Mutational analysis of a nanobody designed against a thermonuclease family protein

The target is a thermonuclease family protein from Pseudomonadota, possibly a single domain of it.

Target sequence: MVSVHDGDTLTVLVERRQVKVRLADIDAPELGQPFGRNSRQSLSDLCFGKPAALEVRGKDRYKRTIAQVTCAGTDANAEQVRRGYAWTFTRYAPADSPLFAIQYEARAARRGLWAGTSPVPPWDWRRNGRNRVAQVKPREE

Starting nanobody, numbered sequentially and not by an antibody scheme: QLQLVESGGGLVQAGGSMRLSCAASRNIINYVVGWHRQAPGKQRELVAKIFLDYINYADSVKGRFTISRDNTKNTVYLQMNSLKVEDTAVYYCAAVNVYTAQLYWGQGTQVTVSS

Structure prediction before any mutation:
Amino acid sequence: MVSVHDGDTLTVLVERRQVKVRLADIDAPELGQPFGRNSRQSLSDLCFGKPAALEVRGKDRYKRTIAQVTCAGTDANAEQVRRGYAWTFTRYAPADSPLFAIQYEARAARRGLWAGTSPVPPWDWRRNGRNRVAQVKPREE
Amino acid sequence: QLQLVESGGGLVQAGGSMRLSCAASRNIINYVVGWHRQAPGKQRELVAKIFLDYINYADSVKGRFTISRDNTKNTVYLQMNSLKVEDTAVYYCAAVNVYTAQLYWGQGTQVTVSS
């Protein structure tokens, strides 16, 4: 595992190639959002400099590999939710995903982002930021 | 807005049984629902939770308590058997919407286990 970009995105080496990976079924706070940097640090603690195993689910429109990620034997997708550093992403997670019960425990125990006042989902944060301030128009890849 | 109302609490002798009910104001299929308890001077703790067929218990109650769900009545139950004095607490129902992560709490029901 080469680098961690934010709480749900990292880069791994596969056969000497860098592959940008988006953790499936979860959505972490944006870096500019409350707990965004904490979420990134949590994923780094789980995965940086450690062997990573991917269960690939596909690619997104930005050509990131969407995967279930295991770092040194730890389920990174579930652990980000369990620690309160990611939401279960209802747009993509199966309706019967075990992540919802994991999120319940993190929410009820006020772990990580759930300790803050009025947590805002990242998908709403992205929408509100777009509505309040015009985004710089970078090419995403 | 989801409302949760607990019922079924009261006084029971050690070794006895009691069933708590958590009635929801709407369909709860898209919620994780759990029971928590808070004894005097202690922090609130998770007792059991249920989502679809996914059920979990605290170690302290495993084998004695059973959580179940009746979606046609919008109700979650906690069957408590082999009650001990240390089970004395206020029991709270909680629910989290799986889509919004909104957390709702009931008002609580007192369970008192006497020796």
């Amino acid at each position: 595992m080469v680098s961690v970009h934010d709480g749900d995105t990292l880069t791994v080496l596969v056969e000497r190639r860098q592959v940008k990976v988006r953790l499936a079924d979860i959505d972490a706070p944006e870096l500019g959002q409350p707990f965004g940097r904490n979420s990134r640090q949590s994923l780094s603690d789980l995965c940086f400099g450690k062997p990573a195993a991917l269960e690939v689910r596909g690619k997104d429109r930005y050509k990131r590999t969407i995967a279930q990620v295991t770092c040194a034997g730890t389920d990174a997708n579930a652990e980000q939710v369990r620690r309160g550093y990611a939401w279960t992403f209802t747009r993509y997670a199966p309706a019967d995903s075990p992540l919802f019960a994991i999120q319940y425990e993190a929410r009820a125990a006020r772990r990580g982002l759930w300790a803050g006042t009025s947590p805002v989902p990242p998908w709403d944060w992205r929408r509100n930021g777009r509505n309040r301030v015009a985004q710089v128009k970078p090419r995403e890849e | 807005q989801l409302q949760l109302v607990e019922s079924g609490g009261g006084l029971v002798q050690a070794g006895g049984s009691m069933r708590l009910s958590c009635a929801a104001s709407r369909n709860i299929i898209n919620y994780v629902v759990g029971w928590h308890r808070q004894a005097p001077g202690k922090q609130r703790e998770l007792v059991a939770k249920i989502f679809l067929d996914y059920i979990n218990y605290a170690d302290s109650v495993k084998g004695r308590f059973t959580i179940s769900r009746d979606n046609t009545k919008n109700t979650v139950y906690l069957q408590m058997n082999s009650l001990k004095v240390e089970d004395t607490a206020v029991y709270y129902c909680a629910a989290v919407n799986v889509y919004t992560a909104q957390l709702y709490w009931g008002q609580g029901t007192q369970v008192t286990v006497s020796s």

However plausible they appear, all structures and binding effects described here are computed, not measured.

The starting nanobody is the first reference, and the first candidate changes both its Lys49 and its Ala101 to Glu. Lys49, in CDR2, rests against target Ala101 and Tyr104 and forms a salt bridge with target Glu105. The binder's own Ala101, in CDR3, sits against target Trp87 and Trp114 and makes a backbone hydrogen bond to target Arg107. This variant is predicted to bind far less strongly, and no reliable binding geometry emerges. Glu49 probably repels the former salt-bridge partner, and Glu101 may force a charge against two aromatic rings, but the two effects cannot be separated.

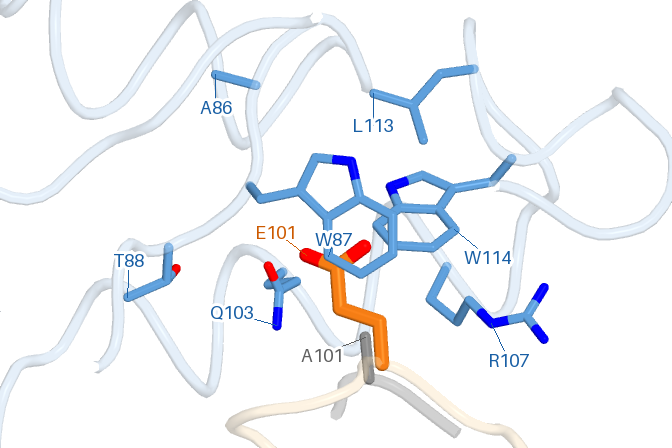
Binder Ala101 to Glu, overlaid on the reference pose, with the old side chain gray, the new one orange, and target residues including Trp87, Arg107 and Trp114 blue. Each close-up shows one of several predicted models, with close polar atoms joined by dashes; a bond that most other predictions lack is treated as absent in the text.

The second candidate changes only binder Ala101, the neighbour of the two target tryptophans, to Ser. The mutation deserves attention because a single added hydroxyl severely impairs predicted binding. The nanobody no longer has a well-defined place on the target. A likely reason is that the site suits a methyl group, whereas a hydroxyl needs more room and must shed water to enter.

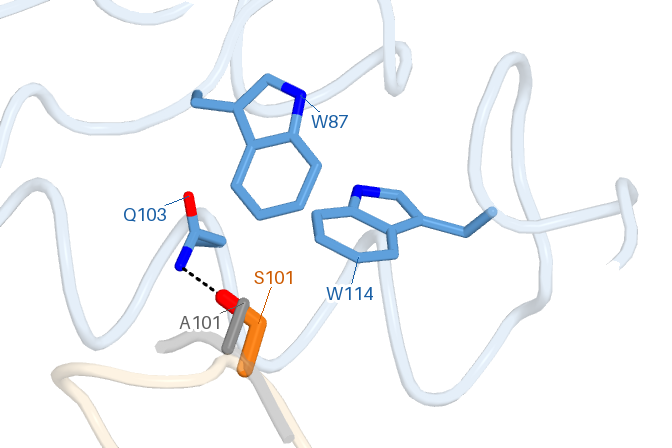
Binder Ala101 to Ser, with target Trp87, Gln103 and Trp114.

The third candidate changes Tyr54 to Phe, at a CDR2 position that has no consistent contact with the target. Set against the reference, it is predicted to underperform by a wide margin, and its placement is uncertain. The contacts do not explain this, although the position may prefer a side chain with a polar end.

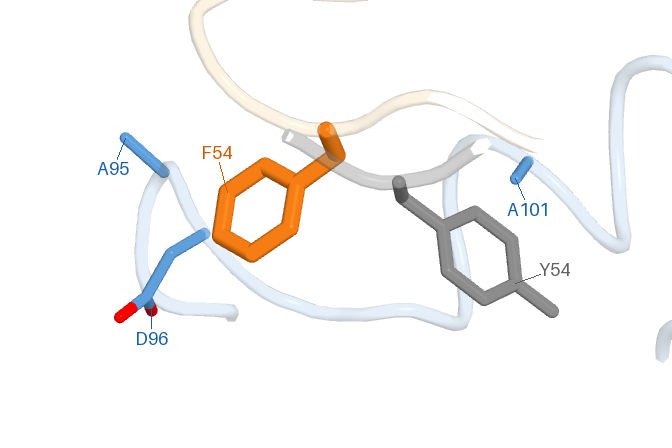
Binder Tyr54 to Phe, with target Ala95, Asp96 and Ala101.

The fourth candidate changes Leu103 to Phe in CDR3, where the leucine lies against target Arg107. With this mutation built in, the target is expected to find the nanobody a much looser partner. No new contacts can be assigned with confidence. The rigid ring may fit poorly where the smaller, branched leucine lies comfortably along the arginine.

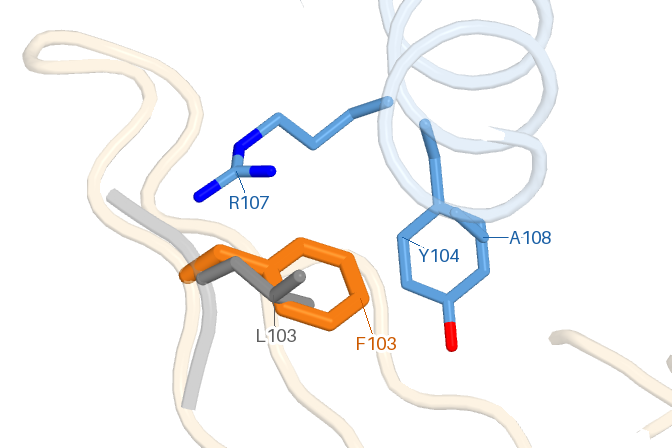
Binder Leu103 to Phe, with target Tyr104, Arg107 and Ala108.

The fifth candidate combines Phe51 to Met in CDR2 with Ala94 to Phe in CDR3. Phe51 presses against target Phe100, while Ala94 only grazes target Tyr104. Following these mutations, the modelled complex is far less stable and has no dependable arrangement. Loss of an aromatic pairing, crowding near the target tyrosine, or both could be responsible.

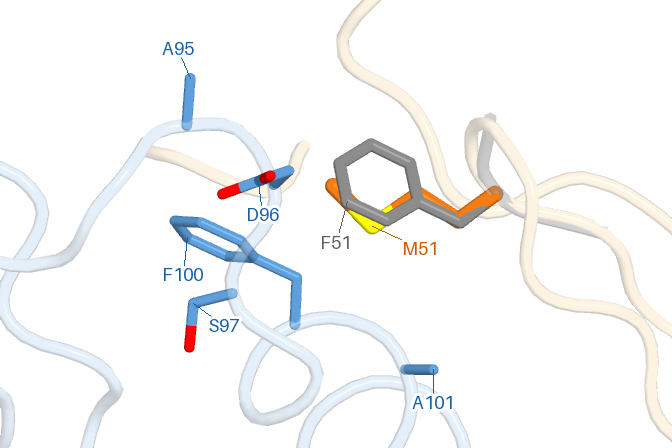
Binder Phe51 to Met, overlaid on the reference pose near target Asp96, Phe100 and Ala101.

The sixth candidate pairs Gly34 to Val in CDR1 with Tyr99 to Trp in CDR3. Gly34 makes a backbone hydrogen bond to target Tyr104, and Tyr99 leans on target Thr90. The variant is expected to bind much less strongly, and it cannot be placed reliably. Both mutations add bulk: valine could block the approach of the target tyrosine, and tryptophan could be too large beside the threonine. Neither is tested alone.

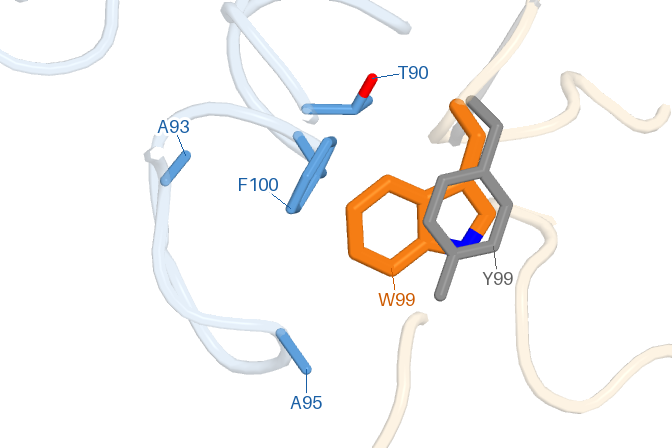
Binder Tyr99 to Trp, overlaid on the reference pose near target Thr90, Ala93, Ala95 and Phe100.

The seventh candidate changes binder Tyr99, the residue against target Thr90, to Ser. This mutation is of interest because it improves predicted binding, and the candidate becomes the reference. Ser99 scarcely reaches the threonine, but binder Tyr54 gains a contact with target Pro98. The ring at position 99 thus seems dispensable, and removing it may let the nanobody settle with CDR2 closer to the target.

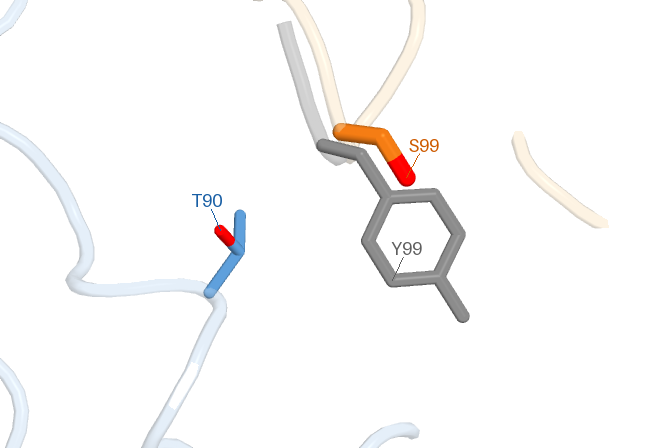
Binder Tyr99 to Ser, with target Thr90.

The eighth candidate keeps Ser99 and changes binder Ala94, which lightly brushes target Tyr104, to Ser. In predicted binding it falls far short of the reference, with no trustworthy geometry for the complex. So slight a contact hardly accounts for the loss. The hydroxyl may be unwelcome in a sheltered, nonpolar spot at the base of CDR3.

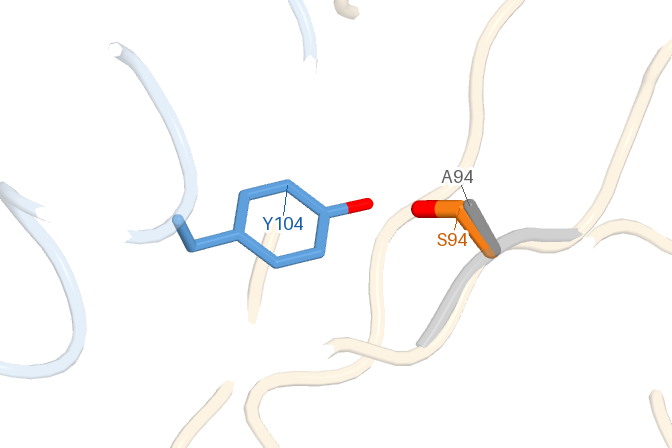
Binder Ala94 to Ser, overlaid on the reference pose beside target Tyr104.

The ninth candidate changes binder Leu103, which lies along target Arg107, to Gln. A nanobody carrying this mutation is predicted to be a far looser partner, and its position on the target is unresolved. Glutamine is close to leucine in size but polar. Together with the phenylalanine result, this suggests that the site depends on both the shape and the nonpolar character of leucine.

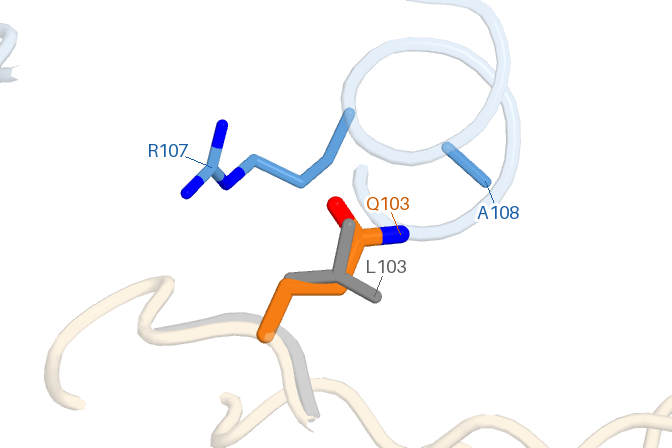
Binder Leu103 to Gln, overlaid on the reference pose beside target Arg107 and Ala108.

The tenth candidate changes binder Phe51 to Tyr. In the current reference, the phenylalanine touches target Asp96 as well as Phe100. After the mutation, the computed complex is less stable. Tyr51 stays against Phe100 and forms a hydrogen bond to the backbone of target Ala95, but loses the Asp96 contact. The new bond may not repay the cost of taking this hydroxyl out of water.

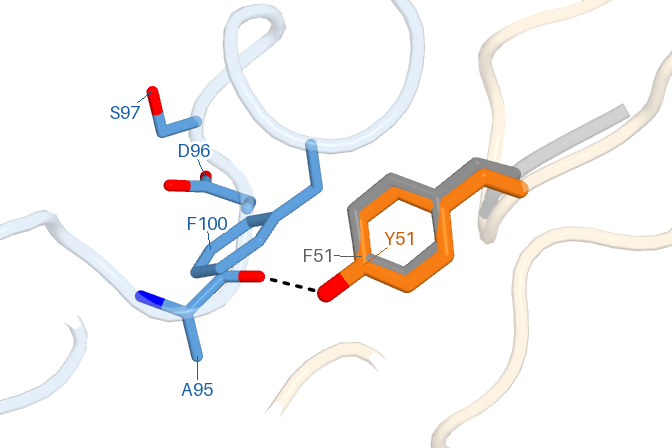
Binder Phe51 to Tyr, with target Ala95, Asp96, Ser97 and Phe100.

The eleventh candidate changes Val33 to Arg in CDR1, where the valine makes only marginal contact with target Tyr104. The variant is predicted to bind more strongly and becomes the reference, carrying Arg33 and Ser99. The arginine itself is equally marginal at the interface. Elsewhere, binder Lys49 gains a hydrogen bond to the backbone of target Ala101, and framework Trp105 comes to rest on target Ala108. Any benefit is therefore probably indirect, perhaps a small shift in how the nanobody sits.

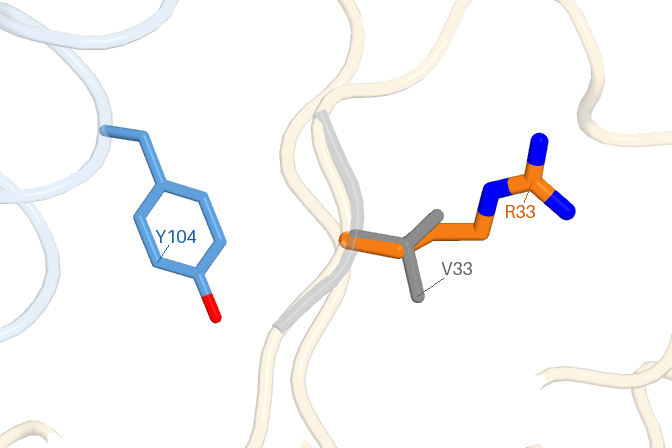
Binder Val33 to Arg, with target Tyr104.

The twelfth candidate combines Tyr54 to Lys in CDR2 with Val98 to Ile in CDR3. Tyr54 now touches target Pro98 and hydrogen bonds to the backbone of target Asp96, while Val98 lies against target Phe100. The pair merits attention because it improves computed binding, and both mutations pass into the reference. Lys54 keeps the hydrogen bond but gives up the proline contact, and Ile98 remains on Phe100. A positive charge may suit the neighbourhood of the aspartate, and isoleucine offers more nonpolar surface, but this comparison cannot divide the credit.

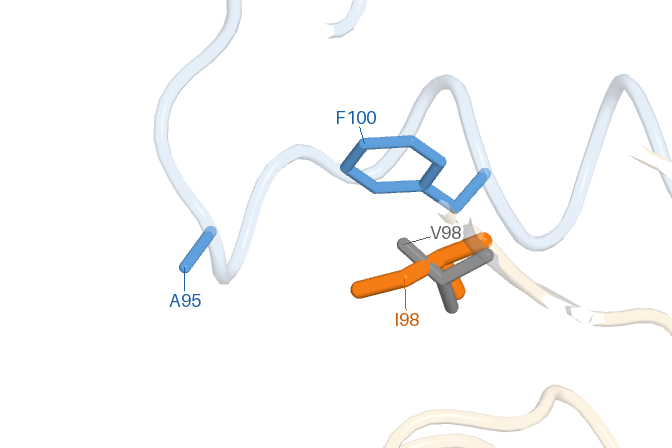
Binder Val98 to Ile, with target Ala95 and Phe100.

The thirteenth candidate changes binder Phe51, still against target Asp96 and Phe100, to Trp. It is predicted to roughly match the reference, which is retained. Trp51 keeps the Phe100 contact and hydrogen bonds to the backbone of target Ala95, while target Asp96 loses both its contact with the ring and its bond to binder Lys54. Gains and losses appear to cancel. Tyrosine makes similar contacts here yet fares worse, perhaps because it lacks the broad packing surface of the indole.

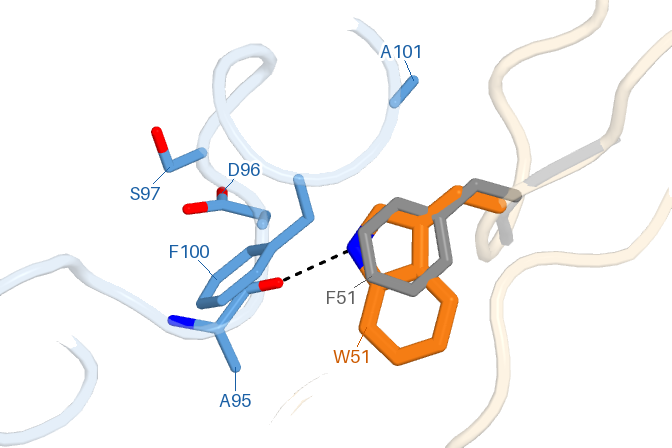
Binder Phe51 to Trp, with target Ala95, Asp96 and Phe100.

The fourteenth candidate makes two CDR3 mutations, Val96 to Tyr and Leu103 to Lys. The original residues contact target Tyr104 and Arg107, respectively. With both introduced, the target is expected to hold the nanobody far more loosely, and no credible bound arrangement is found. Tyr96 may crowd the target tyrosine, and Lys103 would bring a positive charge up to an arginine. Either could suffice.

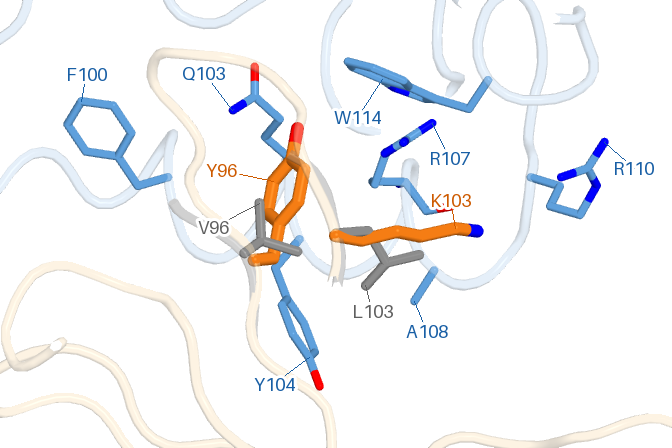
Binder Val96 to Tyr and Leu103 to Lys, overlaid on the reference pose near target Phe100, Tyr104, Arg107 and Ala108.

The fifteenth candidate returns binder Arg33 to Val and Ile98 to Val. The arginine skims target Tyr104, and the isoleucine rests on target Phe100. Following these reversions, the modelled complex is about equally stable, and the reference stands. Both valines keep the corresponding contacts, and binder Val96 gains one with target Arg107. Binder Lys49 loses its hydrogen bond to the target backbone, and binder Ala94 and Trp105 lose their packing against target Tyr104 and Ala108. This candidate differs from the seventh only by Lys54, yet keeps pace with a reference that has improved twice since then. By inference, Lys54 is useful, while Arg33 and Ile98 together add little in its presence.

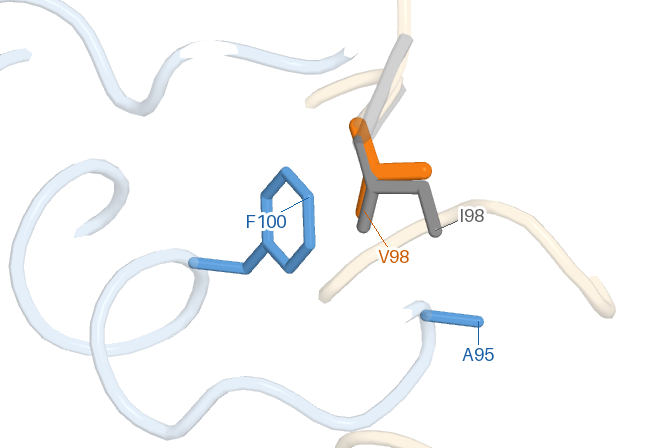
Binder Ile98 to Val, with target Ala95 and Phe100.

The sixteenth candidate changes binder Ala101 to Gly, removing the methyl group that meets target Trp87 and Trp114. The mutation is instructive because it greatly impairs predicted binding. Gly101 retains the backbone hydrogen bond to target Arg107 but loses both tryptophan contacts. Binder Val96 gains a contact with that arginine, while the hydrogen bond of binder Lys54 and the packing of binder Ala94 and Trp105 disappear. The methyl group probably anchors CDR3 in a small hydrophobic recess, and glycine may also make the loop more flexible.

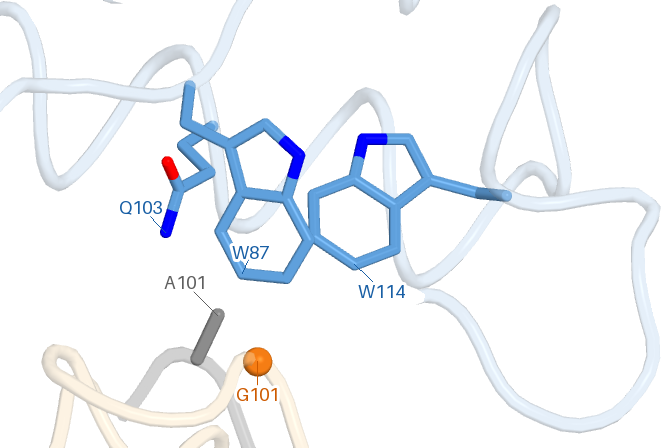
Binder Ala101 to Gly, with target Trp87, Gln103 and Trp114.

The best design overall is the twelfth candidate, which carries Val33 to Arg, Tyr54 to Lys, Val98 to Ile and Tyr99 to Ser. It is predicted to bind far better than the starting nanobody, and its interface is modelled with confidence.

Final sequence: QLQLVESGGGLVQAGGSMRLSCAASRNIINYVRGWHRQAPGKQRELVAKIFLDKINYADSVKGRFTISRDNTKNTVYLQMNSLKVEDTAVYYCAAVNISTAQLYWGQGTQVTVSS

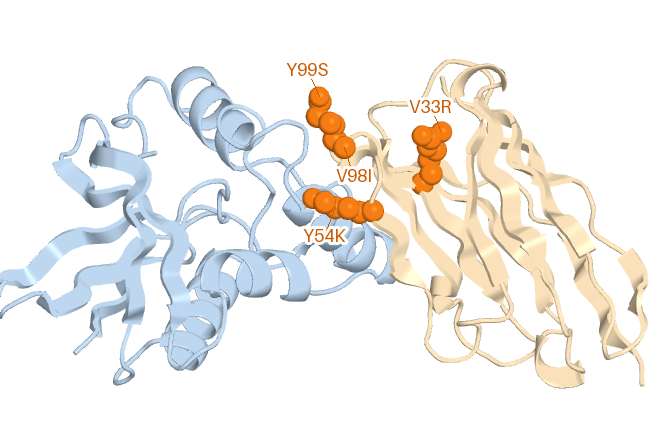
The final complex, with the target pale blue, the binder pale orange, and side chains that differ from the start as orange spheres.

The predictions favor a binder that fits closely around the target helix bearing Phe100, Tyr104 and Arg107. Binder Val32, Gly34, His36, Ala94 and Val96 surround the tyrosine with mostly small side chains, and Gly34 and His36 hydrogen bond to it. The phenylalanine is best met by Phe or Trp at binder position 51 and by Val or Ile at 98. The clearest preferences are for alanine at binder position 101, against the two target tryptophans, and leucine at 103, against the arginine.

Around this core, the favored binder keeps Lys49 paired with target Glu105, places Lys54 by target Asp96, and has a small serine at position 99. The predictions argue against larger, smaller or polar replacements for binder Ala101, aromatic or polar replacements for Leu103, and Ser at 94, Tyr at 51 or Phe at 54. Added bulk at binder positions 34, 94 and 96 and a negative charge at 49 also look unfavorable, although that evidence comes only from paired mutations.